# Variants of a minibinder against a TNase-like domain-containing protein

The target is a TNase-like domain-containing protein from Hyphomicrobiales.

Target sequence: MFRTPPFAVRFPSPMPAALAAVLACAGVAHARDEISGPVAATVVRVIDGDTFVAEAHVWPGETVRVSVRIRGIDAPELHSRCGEERVAAAVARDALAALLEGQAVTISNVGGGKYYGRVLADVETSAGGVAPAMLSRDLVRRYSGGRRQPYCG

Starting binder sequence: SQEEANRLAQALFVGLLQLRDNADREPEAVRVRKIRALLRKFRARPDAVRAMKPGTLRVIRNQTRRRVAGAPGPADRAAFRELLAAVEAEVAAQ

Structure prediction before any mutation:
Amino acid sequence: MFRTPPFAVRFPSPMPAALAAVLACAGVAHARDEISGPVAATVVRVIDGDTFVAEAHVWPGETVRVSVRIRGIDAPELHSRCGEERVAAAVARDALAALLEGQAVTISNVGGGKYYGRVLADVETSAGGVAPAMLSRDLVRRYSGGRRQPYCG
Amino acid sequence: SQEEANRLAQALFVGLLQLRDNADREPEAVRVRKIRALLRKFRARPDAVRAMKPGTLRVIRNQTRRRVAGAPGPADRAAFRELLAAVEAEVAAQ
Repeated sequence: MFRTPPFAVRFPSPMPAALAAVLACAGVAHARDEISGPVAATVVRVIDGDTFVAEAHVWPGETVRVSVRIRGIDAPELHSRCGEERVAAAVARDALAALLEGQAVTISNVGGGKYYGRVLADVETSAGGVAPAMLSRDLVRRYSGGRRQPYCG
Repeated sequence: SQEEANRLAQALFVGLLQLRDNADREPEAVRVRKIRALLRKFRARPDAVRAMKPGTLRVIRNQTRRRVAGAPGPADRAAFRELLAAVEAEVAAQ
């Protein structure tokens, strides 16, 4: 009649909630180091649909050359293994080049850190914000940090 | 003016990031010269420095502290400490 039950076969315990709280605090501390500008810049060349090289006019008779990642957008990758993404990337790059051609540009809210020797900034021309213009053309995706959405399945 | 403060703040911030990013590609003498050029810019425009908002000046201080902590060598660290001392004196004066 009696069954011998297995010893110590138990389900795993859930992760303690305190670990999640620690991760949240760390993320907030990193995001705060930006300088407001604005500062005028001259476009040197466009790299891709969300990044360009500029010379920021930071001193009389002197500029600083900087790669600028446009805040709030994520462009398709020019060197993707996916052919559809490469085509979309070229379209986005050419559209950004057209938006910036012949334009006075300002950069503001400049942040640094982990963007491959680039700065992250808000970018405007006399025609308005560059990020909204690229988004309205469906050439880039909204991006505020975190995991990138893939362009190809 | 505020425009001059904006330009100086951007020169310092971008310069500090580029010193971090290019450390492996430049000899020590070049890096130290560039750090001292940032200090010279900071000292050349005391009115622009006083016009910086306290938050902006603290961002510059924090970035300079990071460069001291991550300096590639003792000469770099000493030069960054000179810049940091100047920036901290202005933070304290505000």

All structures and binding effects described here are computed, not measured.

## 1. Valine 14 to glutamate and arginine 20 to glutamate

Applied to the starting binder, the first baseline, valine 14 to glutamate with arginine 20 to glutamate is predicted to be highly detrimental to binding. In binder helix 1, Val14 rests against target Val64 and Val66, while Arg20 only grazes target Gly113. The mutant cannot be placed reliably on the target. Burying a charge among valines is a plausible cause, although neither replacement is tested alone.

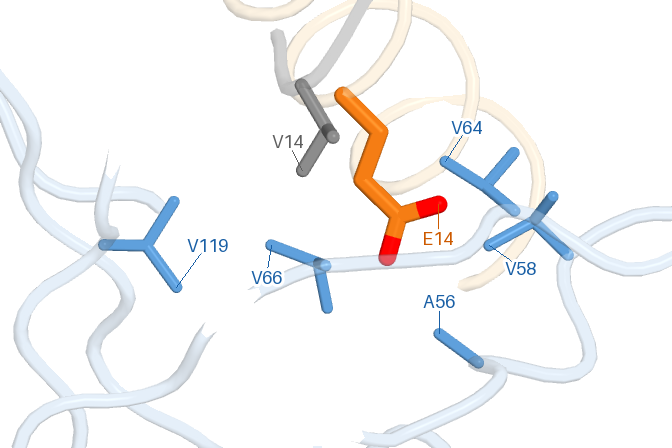
Valine 14 to glutamate, overlaid on the baseline pose, with the old side chain gray, the new one orange and target residues, including Val64 and Val66, blue. Each close-up shows one of several predicted models, with close polar atoms joined by dashes; the text counts only contacts that most of the models share.

## 2. Valine 59 to asparagine

Here valine 59 to asparagine sharply lowers predicted binding. Binder Val59, in helix 4, lies against target Asp33 and Ile35, and the mutant has no dependable bound arrangement. Asparagine is similar in size but polar, and probably makes a poor partner for the isoleucine.

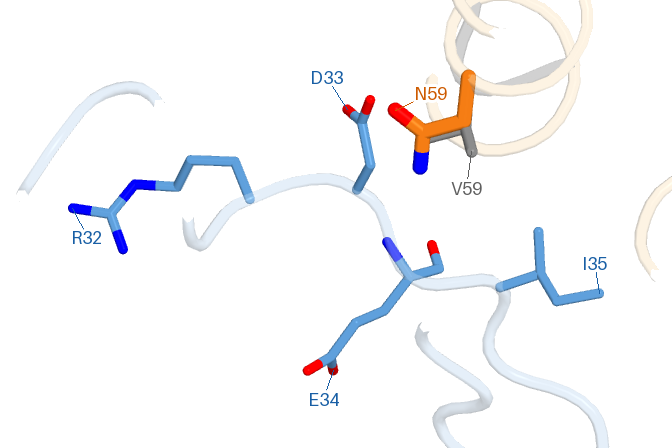
Valine 59 to asparagine, overlaid on the baseline pose, near target Asp33, Glu34 and Ile35.

## 3. Asparagine 6 to arginine and alanine 11 to leucine

The mutant combining asparagine 6 to arginine with alanine 11 to leucine is classed, by prediction, as strongly affinity-enhancing and becomes the baseline. In binder helix 1, Ala11 contacts only target Val58, whereas leucine also reaches target Trp59. Binder Arg6 gives up the asparagine's hydrogen bond to the target Gly37 backbone and finds no stable partner. The binder also shifts, moving its Arg7 from target Val58 to Trp59. Fuller hydrophobic coverage by leucine may explain the gain, but the two effects are not separated.

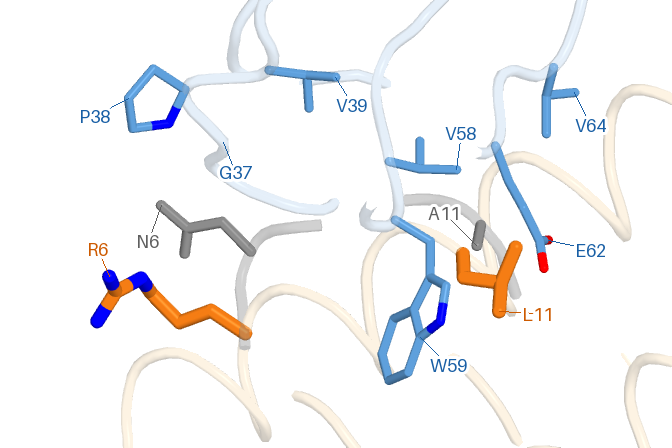
Alanine 11 to leucine and asparagine 6 to arginine, with target Gly37, Pro38, Val58 and Trp59.

## 4. Lysine 41 to tryptophan

As a variant of the baseline, the lysine 41 to tryptophan mutant is predicted to be a much weaker binder. Binder Lys41, in helix 2, lies along target Trp59 and forms a salt bridge with target Glu62. No credible complex emerges with tryptophan, which cannot form that charge pair and may also be too bulky.

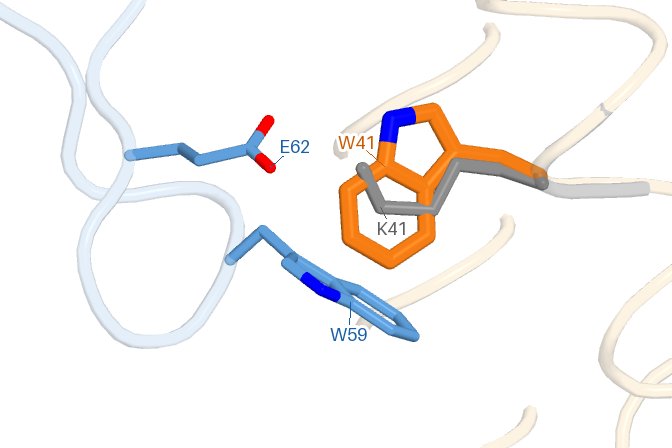
Lysine 41 to tryptophan, overlaid on the baseline pose, beside target Trp59 and Glu62.

## 5. Glutamate 4 to tyrosine and aspartate 21 to arginine

If the binder takes on glutamate 4 to tyrosine and aspartate 21 to arginine, its engagement with the target is expected to be impaired. Early in binder helix 1, either residue at position 4 merely brushes target Trp59. Farther along, binder Asp21 hydrogen-bonds to the backbone of target Gly117 and Arg118, whereas arginine holds no lasting contact. Neighboring binder Arg20 also loses its bonds to the backbone of target Gly112 and Arg118. These losses suggest, without proving, that position 21 is responsible.

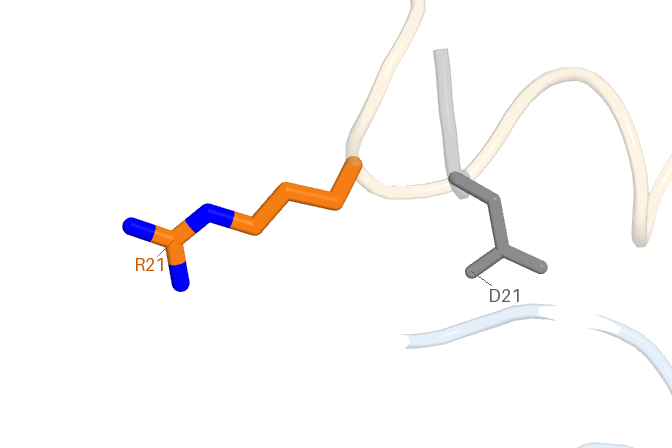
Aspartate 21 to arginine, with the baseline overlaid on the new pose and no target residue near enough to draw.

## 6. Glutamine 10 to phenylalanine

Computationally, the binder carrying glutamine 10 to phenylalanine binds more favorably than the baseline, and it is carried forward. Binder Gln10, in helix 1, sits among target Ile35, Val39 and Val58 and hydrogen-bonds to the target Pro38 backbone. In a shifted pose, phenylalanine contacts target Ile35, Val39, Ala56, Val64 and Val110. Filling this nonpolar pocket with a ring apparently outweighs the lost hydrogen bond.

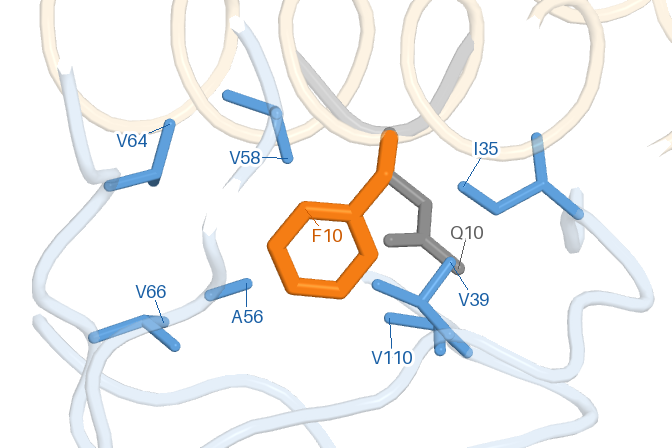
Glutamine 10 to phenylalanine, with the baseline overlaid on the new pose, among target Ile35, Val39, Ala56, Val64 and Val110.

## 7. Alanine 9 to isoleucine and arginine 20 to proline

Applied to this baseline, alanine 9 to isoleucine with arginine 20 to proline is predicted to be detrimental to binding. Binder Ile9 meets target Ile35 more fully than alanine does, and binder position 20 stays marginal beside target Tyr116. Among other rearrangements, binder Asp21 loses its hydrogen bond to target Gly117. Proline lacks a backbone amide hydrogen and may distort helix 1, though its effect is not isolated.

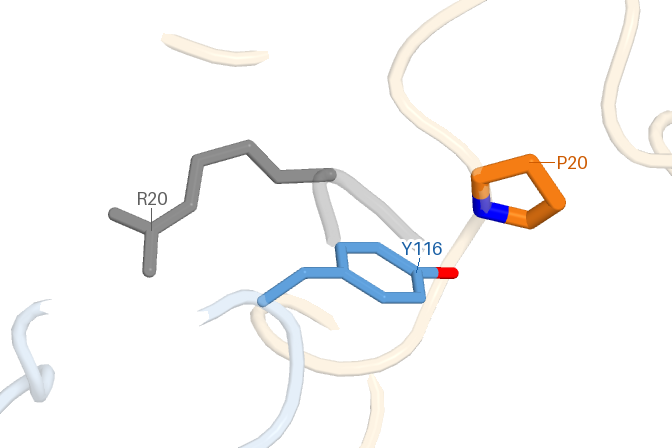
Arginine 20 to proline, with the baseline overlaid on the new pose, near target Tyr116.

## 8. Aspartate 21 to valine and lysine 41 to valine

Here aspartate 21 to valine with lysine 41 to valine lowers predicted binding. The pose shifts, with binder Val21 against target Gly117 and binder Val41 against target Trp59. Both the hydrogen bond to target Gly117 and the salt bridge to target Glu62 disappear. Nonpolar contact seems not to compensate, but the cost cannot be assigned to either replacement.

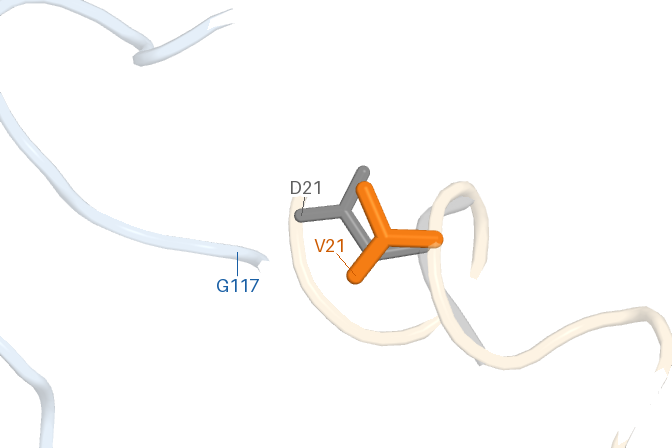
Aspartate 21 to valine, with the baseline overlaid on the new pose, next to target Gly117.

## 9. Phenylalanine 13 to aspartate

For phenylalanine 13 to aspartate, the computed classification is strongly affinity-reducing. Binder Phe13, in helix 1, covers target Ile35, Val110 and Gly111, while aspartate keeps only a glancing contact with that valine. A carboxylate here probably sheds water without gaining a polar partner.

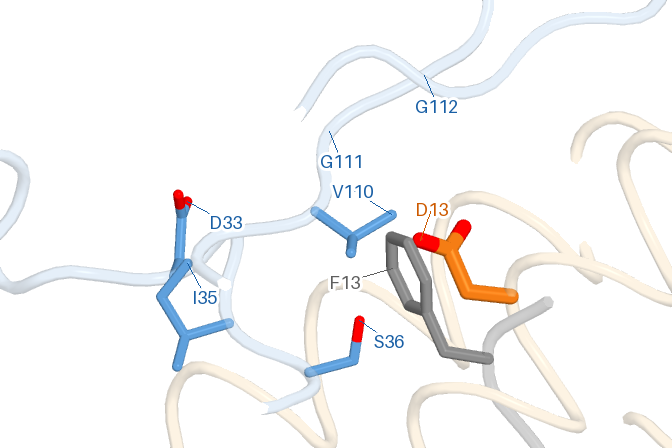
Phenylalanine 13 to aspartate, with target Ile35, Val110, Gly111 and Gly112.

## 10. Phenylalanine 13 to threonine

As a variant of the baseline, the phenylalanine 13 to threonine mutant is predicted to bind about equally well and is not retained. Binder Thr13 keeps only the contact with target Ile35, while binder Ala9 gains one with the same residue and binder Arg7 bonds to the target Val58 backbone. The ring thus appears dispensable, suggesting that aspartate's penalty arises more from charge than from size.

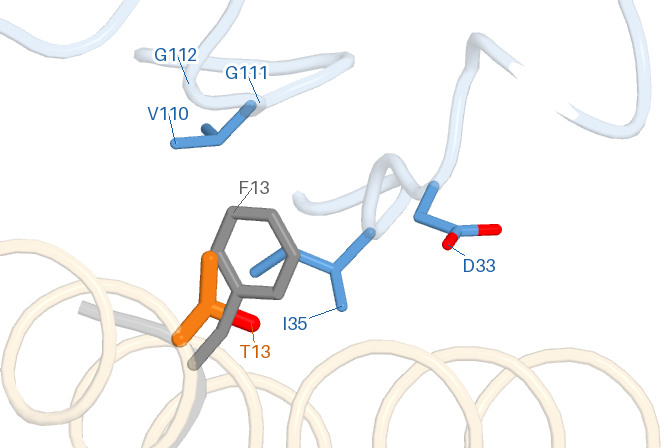
Phenylalanine 13 to threonine, with target Ile35, Val110 and Gly111.

## 11. Proline 72 to threonine

If the binder takes on proline 72 to threonine, its engagement with the target is expected to be preserved. Neither residue at this binder loop position makes a persistent target contact, consistent with a site outside the interface. The baseline keeps proline.

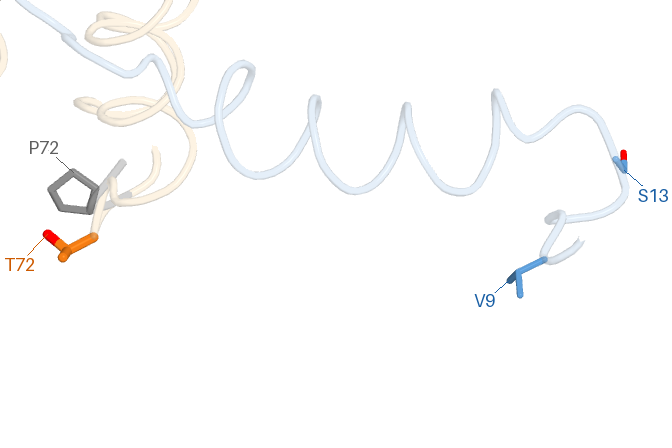
Proline 72 to threonine, with target Val9 and Ser13.

## 12. Phenylalanine 10 to histidine

Computationally, the binder carrying phenylalanine 10 to histidine binds far less favorably than the baseline. Histidine occupies the same pocket, keeping target Ile35, Val39, Ala56 and Val110 and exchanging target Val64 for Val58 and Ile107. Contacts alone do not explain the drop. Like glutamine, histidine probably pays a price for burying polar atoms among hydrocarbon side chains.

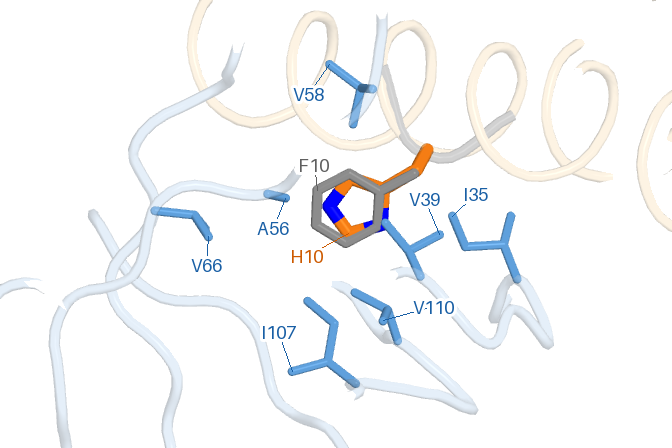
Phenylalanine 10 to histidine, among target Ile35, Val39, Ala56, Val58, Ile107 and Val110.

## 13. Aspartate 21 to glutamine and arginine 66 to lysine

Applied together, aspartate 21 to glutamine and arginine 66 to lysine are predicted to be neutral for binding, and neither is kept. Binder Gln21 stays against target Tyr116 and Gly117 without the backbone hydrogen bond. In binder helix 4, Lys66 loses arginine's salt bridge to target Asp33, which instead hydrogen-bonds to binder Gln63. Neither original interaction seems essential when nearby contacts can substitute.

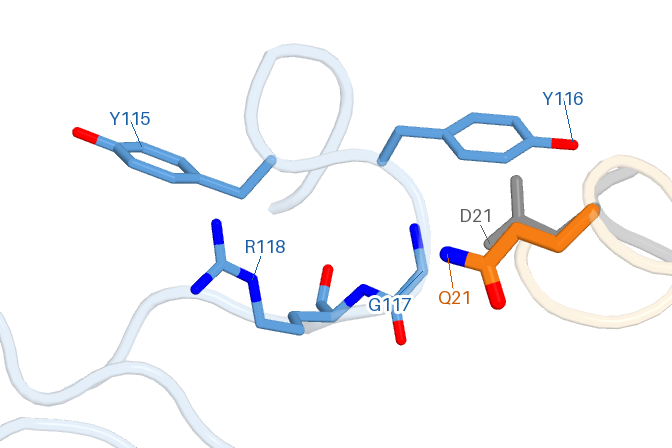
Aspartate 21 to glutamine, beside target Tyr115, Tyr116, Gly117 and Arg118.

## 14. Phenylalanine 13 to aspartate and leucine 17 to methionine

Here phenylalanine 13 to aspartate with leucine 17 to methionine greatly lowers predicted binding. Binder Leu17 lies against target Gly112, one helical turn beyond binder Phe13, and the mutant's placement is too uncertain to assign contacts. The aspartate, damaging alone in mutant 9, could account for the result, and methionine does not rescue it.

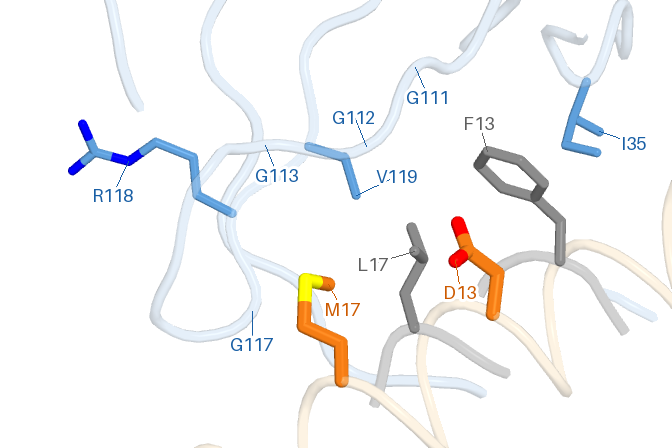
Phenylalanine 13 to aspartate and leucine 17 to methionine, with target Ile35, Gly111, Gly112 and Val119.

## 15. Arginine 20 to lysine

For arginine 20 to lysine, the predicted classification is affinity-neutral, and the baseline stands. Binder Arg20 only skims target Gly112 and Tyr116, and lysine has no consistent partner. Keeping a positive, helix-compatible residue at this peripheral site presumably disturbs little.

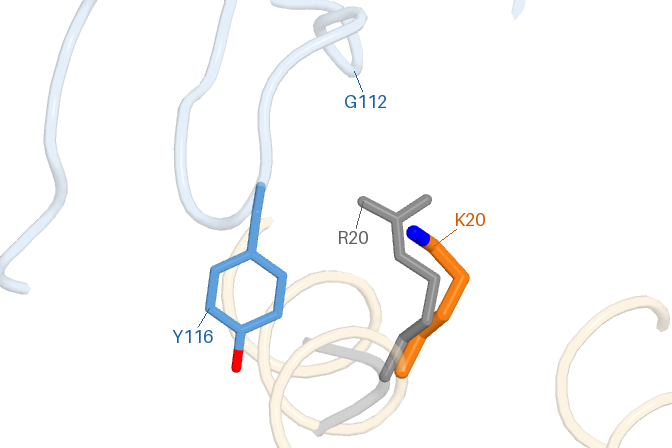
Arginine 20 to lysine, near target Gly112 and Tyr116.

## 16. Arginine 6 to asparagine and threonine 56 to aspartate

As a variant of the baseline, the mutant with arginine 6 to asparagine and threonine 56 to aspartate is predicted to be a stronger binder and is adopted. Binder Arg6 hydrogen-bonds to the target backbone at Pro38, whereas asparagine bonds at both Gly37 and Pro38. In binder helix 4, Thr56 hardly reaches target Ile35, while aspartate rests against it and hydrogen-bonds to the backbone and side chain of target Ser36. Both replacements add polar contacts to one target loop, so either may contribute.

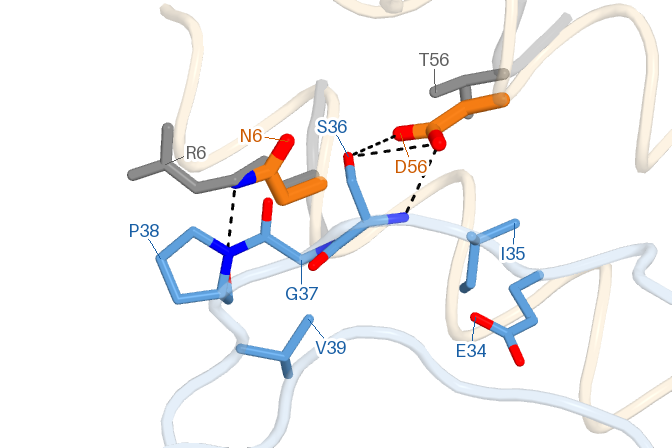
Arginine 6 to asparagine and threonine 56 to aspartate, along target Ile35, Ser36, Gly37 and Pro38.

## Final design and target preferences

Mutant 16 is the best design overall and is predicted to bind far better than the start. It carries glutamine 10 to phenylalanine, alanine 11 to leucine and threonine 56 to aspartate, with position 6 returned to asparagine.

Final binder sequence: SQEEANRLAFLLFVGLLQLRDNADREPEAVRVRKIRALLRKFRARPDAVRAMKPGDLRVIRNQTRRRVAGAPGPADRAAFRELLAAVEAEVAAQ

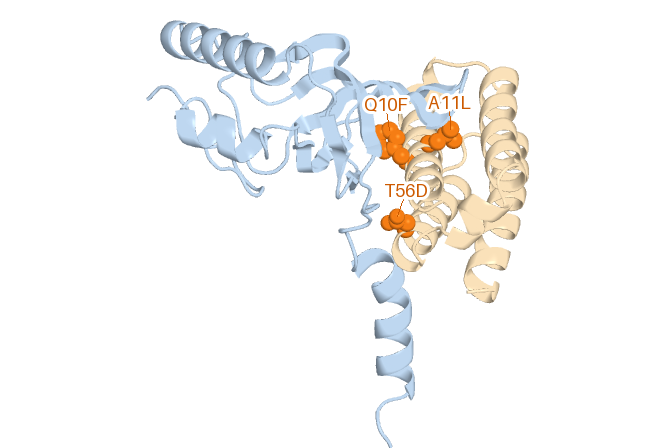
The final complex, with the target pale blue, the binder pale orange and side chains that differ from the start as orange spheres.

The predictions favor a nonpolar face on binder helix 1: phenylalanine at 10 in the pocket around target Val39 and Ala56, leucine at 11 against target Val58 and Trp59, and valine at 14 against target Val64 and Val66. The evidence for positions 11 and 14 comes only from paired replacements. From helix 4, binder Val59 extends this face over target Ile35.

Around that core, the favored design pairs binder Lys41 with target Glu62 and directs short hydrogen-bonding side chains, binder Asn6 and Asp56, toward target Ser36 to Pro38. Binder position 13 accepts phenylalanine or threonine, 21 accepts aspartate or glutamine, and 20, 66 and 72 show some latitude.

The predictions disfavor polar residues at binder positions 10 and 59, negative charge at 13 and probably 14, and tryptophan in place of Lys41. Less certainly, they also argue against proline at 20, arginine at 21, and valine at 21 and 41 together.